# Refining a minibinder against the loader and inhibitor of phage G40P

The target is the loader and inhibitor of phage G40P from Lachnospiraceae, possibly a single domain of it.

Target sequence: MTRDDTKKLLLAITTMYPNYKADNKALMVDLWSEMLREYDYNTIMQGLKAYITTDTSGFAPSIGKLIQMCNDLNKPRAVSDLEAWSLVYKAICNSNYNAIDEYNKLPPQVQTAVGDVGNLKQWAMLDTRSVKSVIQSQFLRSYRDVVQIDKEKMRLPESMQERYKVLQDATIKQLNPL

Starting binder: RSRRREEKQREIRLLMRLLRRAAAAGNAEAADVVFEVLVVVALADEDGGGQGVQSLLDEWDETEDQQQQRRRR

Predicted complex (target, then binder):
């Protein structure tokens, strides 16, 4: 978001939630525009809409809560376990001649859980019983781990840490010029 | 006069209630329309001697000292 878009956002929020007061508006715009740099205005406004429709507190959203609402809207829906296996099973059945193409068609999380194209080729040579028992169980365990790891990666965005450091330094200078 | 500001705030509260009601009813189309209107009203220029939207946006560029001077009126 640009600085001008951030001003529009903050004007809208403080109009919708008049109890929200900004003691230093110019600083607040600078902080919010930096933290929202990688988001577009329409995405943030959809996050605000989602916050308004789910909020029971009556308080304006914090910037962190607003980002959370936006990330929840833009989550690639993790394909269900059953759907993920269905995609892999179809790919196994077609992989005698086209394993590279079948692997590349899979969603990224499914690809990671499969491992590589070589696994599709190997699995295509197994009988149906082995595939639907051993391979399915191995794949589903791997897929659940991949989905869980991706959820954990979203907890600590690197850009947030860098921006927080800048904000912390500015705050320390204001409060304590030792 | 603050009467127009109070009328804007009442309209904003009504639109927020309508938005929540449309969302609770699962009517995504109505919710989208109400939210678009809500944003337009929140950011609108006020007719007849009121502050323009640009003036309200410019307040977000003011320093803390300038804001304090305005509050003392």
């Amino acid at each position: 978001m640009t600085r001008d878009d951030t001003k529009k956002l903050l004007l809208a929020i403080t109009t919708m939630y008049p109890n929200y007061k900004a003691d230093n508006k110019a600083l607040m715009v600078d902080l919010w525009s930096e933290m929202l740099r990688e988001y577009d205005y329409n995405t943030i406004m959809q996050g605000l809409k989602a916050y308004i429709t789910t909020d029971t507190s009556g308080f304006a959203p914090s910037i962190g809560k607003l980002i959370q609402m936006c990330n929840d809207l833009n989550k690639p829906r993790a394909v269900s376990d059953l759907e993920a296996w269905s995609l892999v099973y179809k790919a196994i059945c077609n992989s005698n001649y086209n394993a590279i193409d079948e692997y590349n068609k899979l969603p990224p999380q499914v690809q990671t859980a499969v491992g590589d194209v070589g696994n599709l080729k190997q699995w295509a040579m197994l009988d149906t019983r082995s595939v639907k028992s051993v391979i399915q169980s191995q794949f589903l365990r791997s897929y659940r781990d991949v989905v869980q790891i991706d959820k954990e990666k979203m907890r600590l965005p690197e850009s947030m840490q860098e921006r927080y450091k800048v904000l912390q330094d500015a705050t320390i200078k204001q409060l304590n010029p030792l | 006069r603050s009467r127009r500001r109070e009328e804007k705030q009442r309209e904003i509260r009504l639109l927020m209630r309508l938005l929540r009601r449309a969302a609770a009813a699962g009517n995504a189309e109505a919710a989208d329309v109400v939210f678009e209107v809500l944003v337009v009203v929140a950011l609108a220029d006020e007719d007849g001697g009121g502050q323009g939207v640009q003036s309200l946006l410019d307040e977000w560029d003011e320093t803390e000292d300038q804001q304090q001077q305005r509050r003392r009126r």

All structures and outcomes here were computed rather than measured.

## Candidate 1

Three binder mutations came together: leucine 19 to phenylalanine, alanine 42 to methionine and leucine 43 to phenylalanine. On the target, Leu19 had touched Ile52 and Thr53, Ala42 had touched Ala12 and Thr15, and Leu43 had touched Lys8, Leu11 and Ala12.

Predicted binding was weaker, so the starting design remained the template, the basis for further mutations. Met42 reached target Met16, but Phe19 traded Thr53 for Lys49, Phe43 lost Ala12, and binder Gln9 and Arg20 lost hydrogen bonds to the target backbone. The added bulk may have disturbed a close fit.

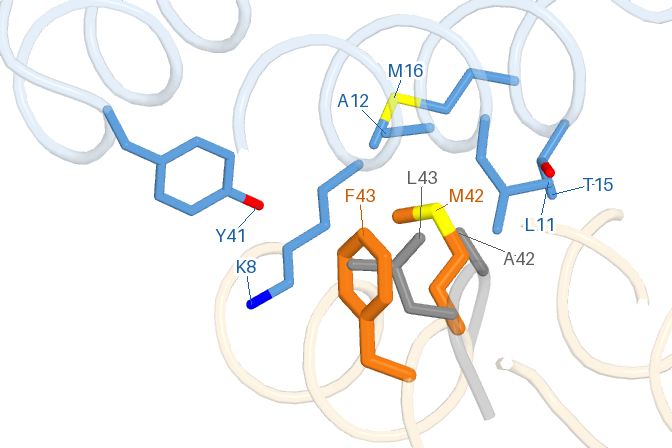
Leucine 43 to phenylalanine and alanine 42 to methionine (old side chains gray, new orange), near target Lys8, Leu11, Ala12, Thr15 and Met16 (blue). Each close-up shows one of several predicted models, with close polar atoms joined by dashes; the discussion ignores those that don't recur across predictions.

## Candidate 2

The binder's first helix received isoleucine 12 to leucine, at a residue resting against target Thr15 and Met16. This was predicted to destabilize the complex and was dropped. Leu12 kept only Thr15, suggesting that isoleucine's branching fitted better.

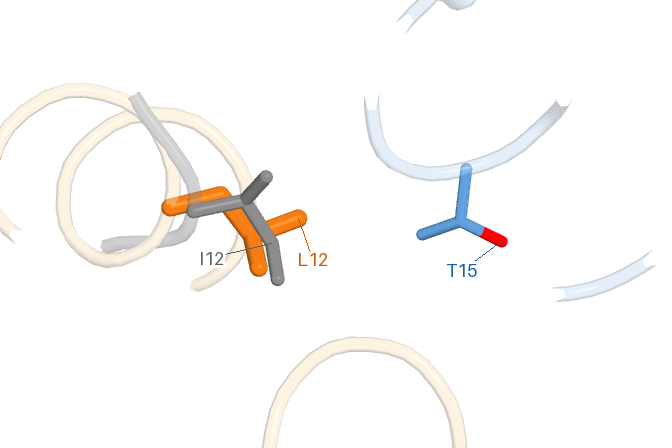
Isoleucine 12 to leucine, overlaid near target Thr15.

## Candidate 3

Glutamate 62 to lysine reversed a charge in a binder loop that grazed target Ala26. Predicted binding was essentially unchanged, and the template stayed. Lys62 found no lasting partner, so charge probably mattered little here.

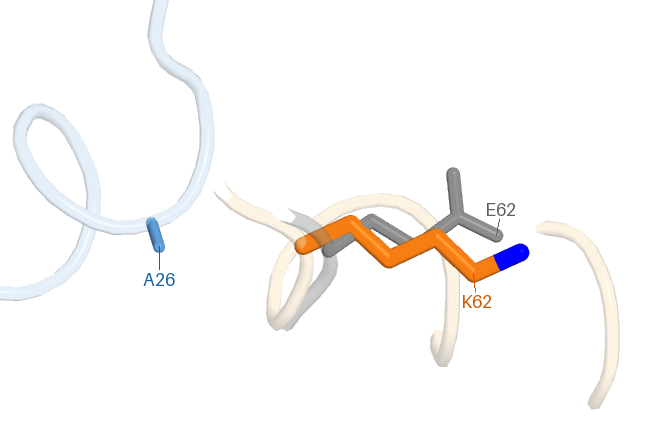
Glutamate 62 to lysine, near target Ala26.

## Candidate 4

Leucine 56 to arginine altered a residue in the binder's third helix that lay against target Leu11. The candidate was predicted to bind more tightly and became the template.

Arg56 kept Leu11 and hydrogen-bonded to target Thr15, while binder Gln9 lost its bond to that residue's backbone. Arginine's hydrocarbon stem and polar tip plausibly suited these neighboring nonpolar and polar groups.

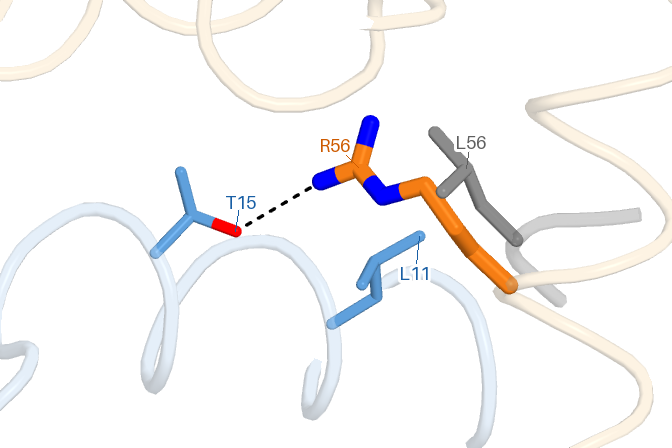
Leucine 56 to arginine, with target Leu11 and Thr15.

## Candidate 5

Glutamine 66 to glutamate fell in the binder's fourth helix, at a position with no persistent target contact. Expected affinity held level, and the mutation was left out. Glu66 likewise had no partner.

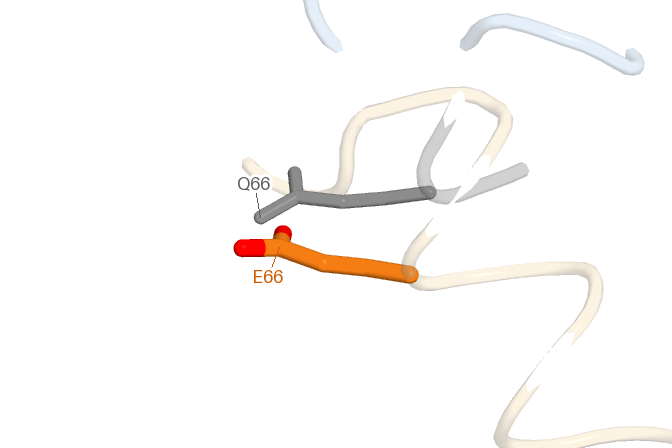
Glutamine 66 to glutamate, with no target residue close enough to draw.

## Candidate 6

This binder combined glutamine 9 to methionine, aspartate 32 to glutamate and glutamate 64 to proline. Gln9 had brushed target Thr15 and Pro18, Asp32 had formed a salt bridge with Lys49, and Glu64 had touched Asn24.

Predicted binding stayed similar, and the template was retained. Met9 settled against Pro18 and Pro64 kept Asn24, but Glu32 only grazed Lys49 and binder Arg56 lost its hydrogen bond. Gains and losses may have canceled.

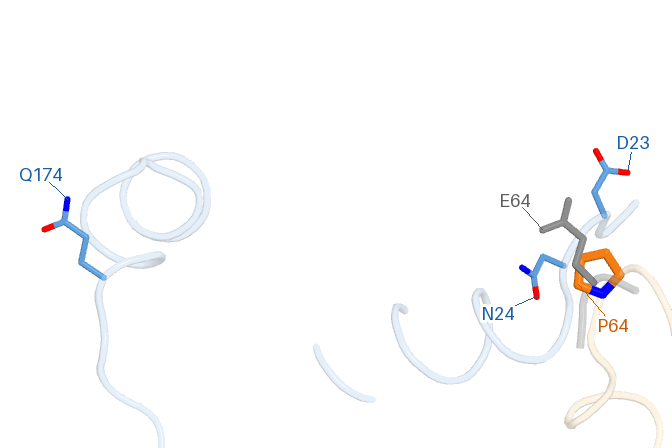
Glutamate 64 to proline, near target Asp23, Asn24 and Gln174.

## Candidate 7

The binder mutations were arginine 20 to phenylalanine, phenylalanine 35 to histidine and glutamine 67 to glutamate. Arg20 had touched target Ile52 and hydrogen-bonded to its backbone, Phe35 had covered Met45 and Lys49, and Gln67 had bonded to the backbone of Ala22, Asp23 and Lys25.

The candidate was expected to be a far weaker binder and was rejected. No reliable bound structure emerged. Removing hydrogen-bond donors at 20 and 67 or making 35 more polar could each have contributed.

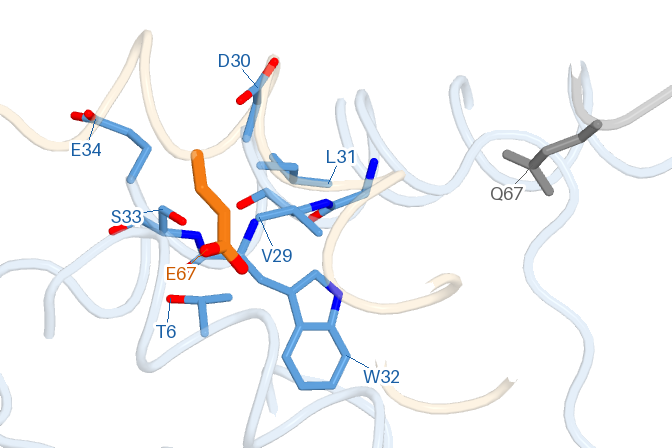
Glutamine 67 to glutamate, overlaid on the template's pose, with target Thr6 and Met28 through Glu34.

## Candidate 8

Arginine 20 to leucine and phenylalanine 35 to tyrosine accompanied arginine 56 to glutamine. These binder residues had contacted target Ile52, Met45 and Lys49, and Leu11 and Thr15, respectively.

Predicted binding was much weaker, leaving the template in place. The binder could not be positioned with confidence. As in candidate 7, position 20 lost its donor and 35 gained polarity, which implicated both without separating them.

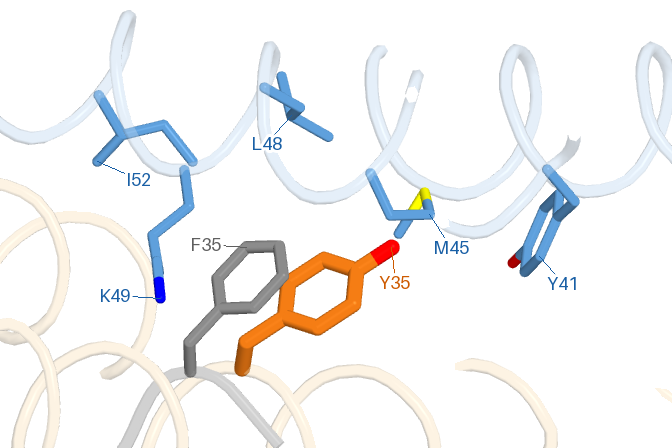
Phenylalanine 35 to tyrosine, overlaid on the template's pose, near target Tyr41, Met45, Leu48, Lys49 and Ile52.

## Candidate 9

Arginine 1 to serine, alanine 30 to leucine and glutamate 64 to proline entered the binder together. Only Glu64 had a steady target contact, with Asn24.

The set was predicted to stabilize the complex, and all three mutations joined the template. Pro64 still touched Asn24 and the others touched nothing consistently, so contacts did not explain the gain. An effect on the binder's own fold was possible.

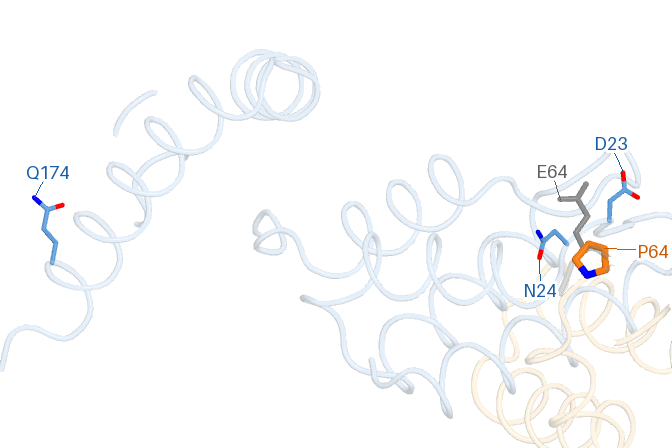
Glutamate 64 to proline, beside target Asp23, Asn24 and Gln174.

## Candidate 10

The binder received glutamate 6 to arginine, aspartate 32 to glutamine and glutamine 51 to leucine. Of these, only Asp32 had engaged the target, through its Lys49 salt bridge.

Expected affinity scarcely moved, and none was kept. Arg6 and Leu51 made no lasting contacts, while Gln32 hydrogen-bonded to target Gln46 and Lys49, perhaps compensating for the lost charge.

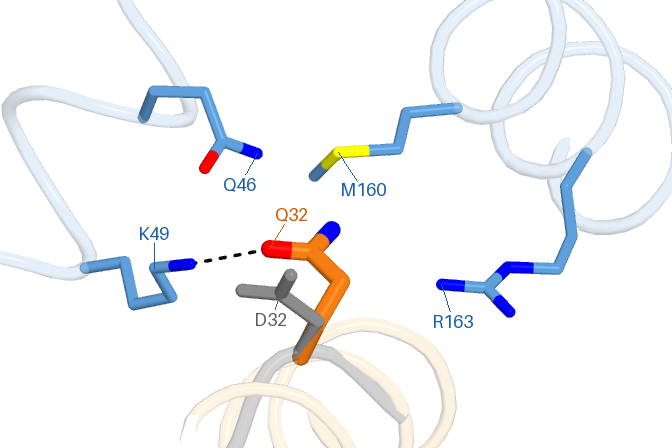
Aspartate 32 to glutamine, overlaid near target Gln46, Lys49, Met160 and Arg163.

## Candidate 11

Aspartate 32 to glutamate, now alone, lengthened the binder acid paired with target Lys49. Predicted binding matched that of the template, which stayed. The salt bridge survived, suggesting that flexible lysine could accommodate either length.

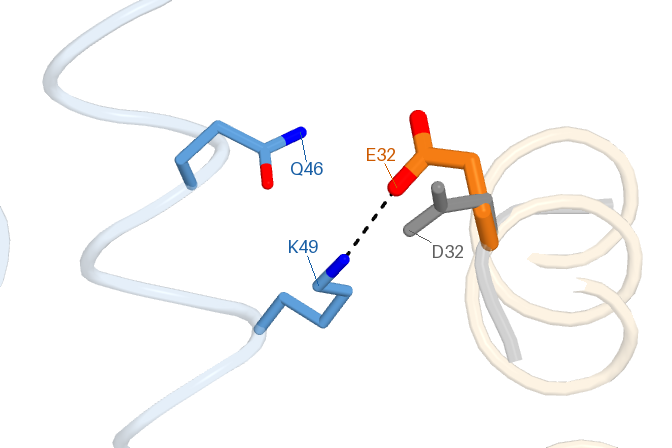
Aspartate 32 to glutamate, with target Gln46 and Lys49.

## Candidate 12

Glutamate 36 to glutamine removed a charge from the binder's second helix, where it had no regular target partner. The mutation was predicted to be neutral and was not adopted. Gln36 also stayed out of the interface.

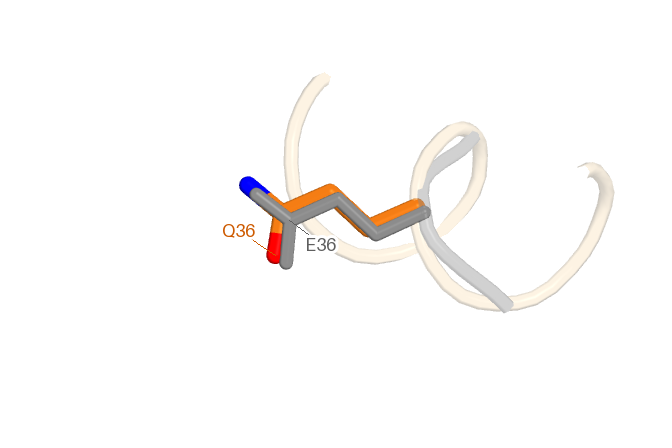
Glutamate 36 to glutamine, with no target residue within drawing range.

## Candidate 13

In the same binder helix, leucine 38 to glutamate replaced a side chain nestled against target Met16. This was expected to reduce affinity sharply and was discarded.

No dependable bound arrangement was found. Burying a carboxylate against methionine would cost it its surrounding water without supplying a counter-charge, a likely reason for the loss.

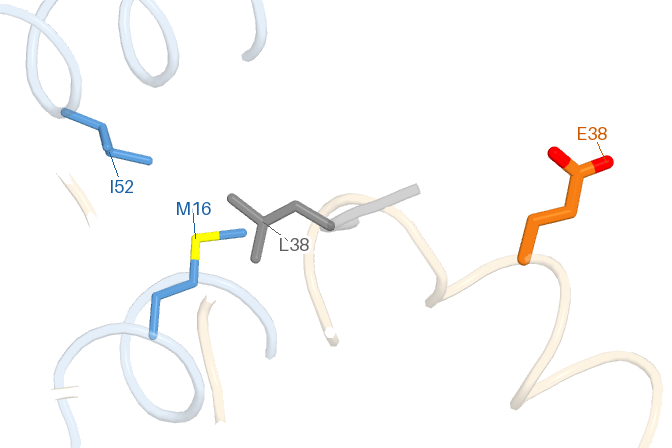
Leucine 38 to glutamate, overlaid on the template's pose, near target Met16 and Ile52.

## Candidate 14

Lysine 8 to tryptophan changed a residue in the binder's first helix that just reached target Thr15. Predicted binding was about the same, so the template stood. Trp8 lay against Thr15, but binder Ile12 lost target Met16, possibly an even trade.

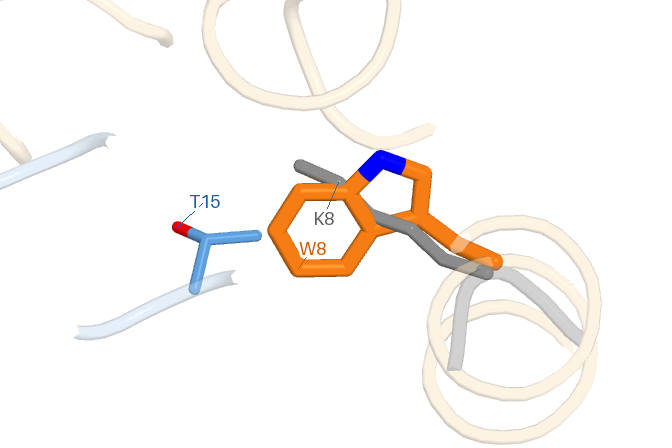
Lysine 8 to tryptophan, overlaid near target Thr15.

## Candidate 15

This binder carried leucine 38 to glutamine, valine 39 to glutamate and proline 64 to asparagine. The old residues had touched target Met16, Met45 and Asn24, respectively.

It was predicted to bind far more weakly and was set aside. Its placement was uncertain. Polar groups facing two methionines were a plausible cause, consistent with candidate 13, though no mutation was isolated.

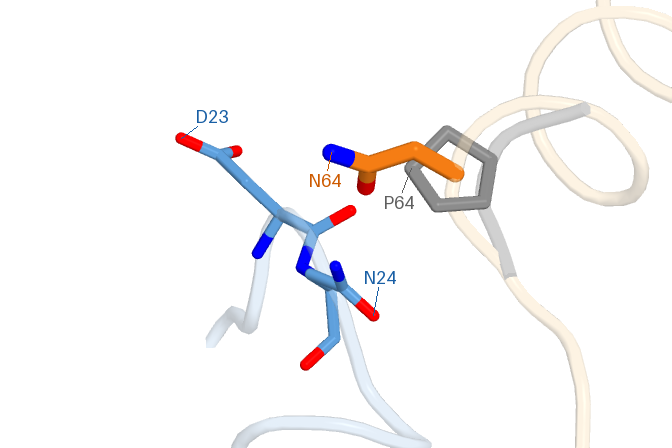
Proline 64 to asparagine, near target Asp23 and Asn24.

## Candidate 16

Lysine 8 to tryptophan and aspartate 32 to glutamate returned, joined by valine 53 to leucine. Binder Lys8 and Val53 had skimmed target Thr15 and Leu11, respectively, and Asp32 had paired with Lys49.

Together they were expected to enhance affinity, and this became the template. Trp8 covered Thr15, Glu32 kept Lys49 while hydrogen-bonding to Gln46, and Leu53 still only skimmed Leu11. Binder Arg20 gained a hydrogen bond to target Tyr17, although Arg56 lost its bond and Ile12 lost target Met16. The first two mutations had been neutral alone, so the gain may have come from Leu53 or from the combination.

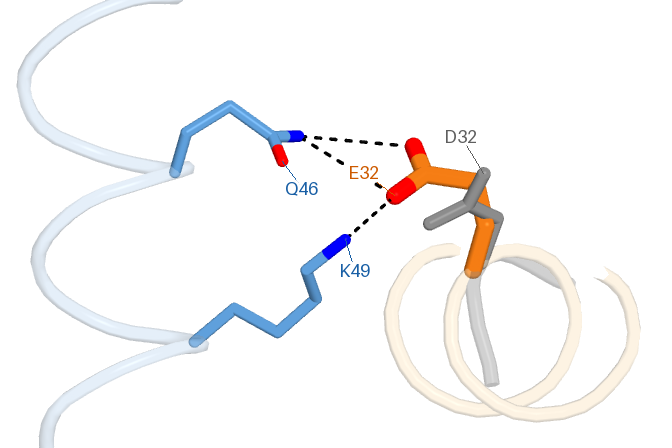
Aspartate 32 to glutamate, beside target Gln46 and Lys49.

## Candidate 17

Glutamate 46 to aspartate shortened a binder loop residue with no sustained target contact. Predicted binding showed no real change, and the template stayed. Asp46 remained uninvolved, and small contact gains elsewhere apparently counted for little.

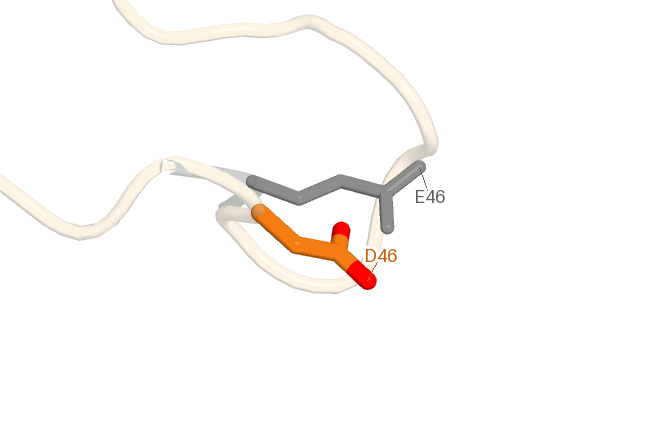
Glutamate 46 to aspartate, with no target residue near enough to show.

## What the predictions favor

Candidate 16 was the best overall, with a confidently modelled interface and far stronger predicted binding than the start. It carried Ser1, Trp8, Leu30, Glu32, Leu53, Arg56 and Pro64.

Final binder: SSRRREEWQREIRLLMRLLRRAAAAGNAELAEVVFEVLVVVALADEDGGGQGLQSRLDEWDETPDQQQQRRRR

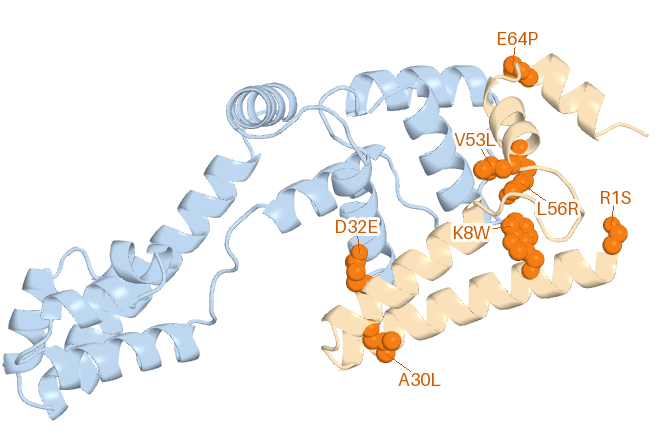
The final complex, target pale blue and binder pale orange, with side chains that differ from the start as orange spheres.

The predictions favored a snug nonpolar center: binder Met16, Leu19, Phe35, Leu38 and Val39 against the target patch of Met16, Met45 and Ile52, with binder Ile12, Ala42 and Leu43 along target Leu11, Ala12 and Thr15. Leu38 had the clearest single-mutation support. Binder Trp60 lay among target residues including Leu10, Met28 and Val29, but was never varied.

Around this center, the models favored arginine at binder position 56, spanning toward target Leu11 and Thr15, and kept hydrogen-bond donors at 20 and 67. Position 32 tolerated an acid or an amide facing target Lys49. Binder Glu59 and Asp61, also untested, paired with target Lys25 and with Arg3 and Lys7, respectively.

The predictions argued against charge at binder position 38 and leucine at 12. Less certainly, because the mutations came in groups, they disfavored polar side chains at 35, 38 and 39, loss of Arg20, and enlarging 19, 42 and 43 together.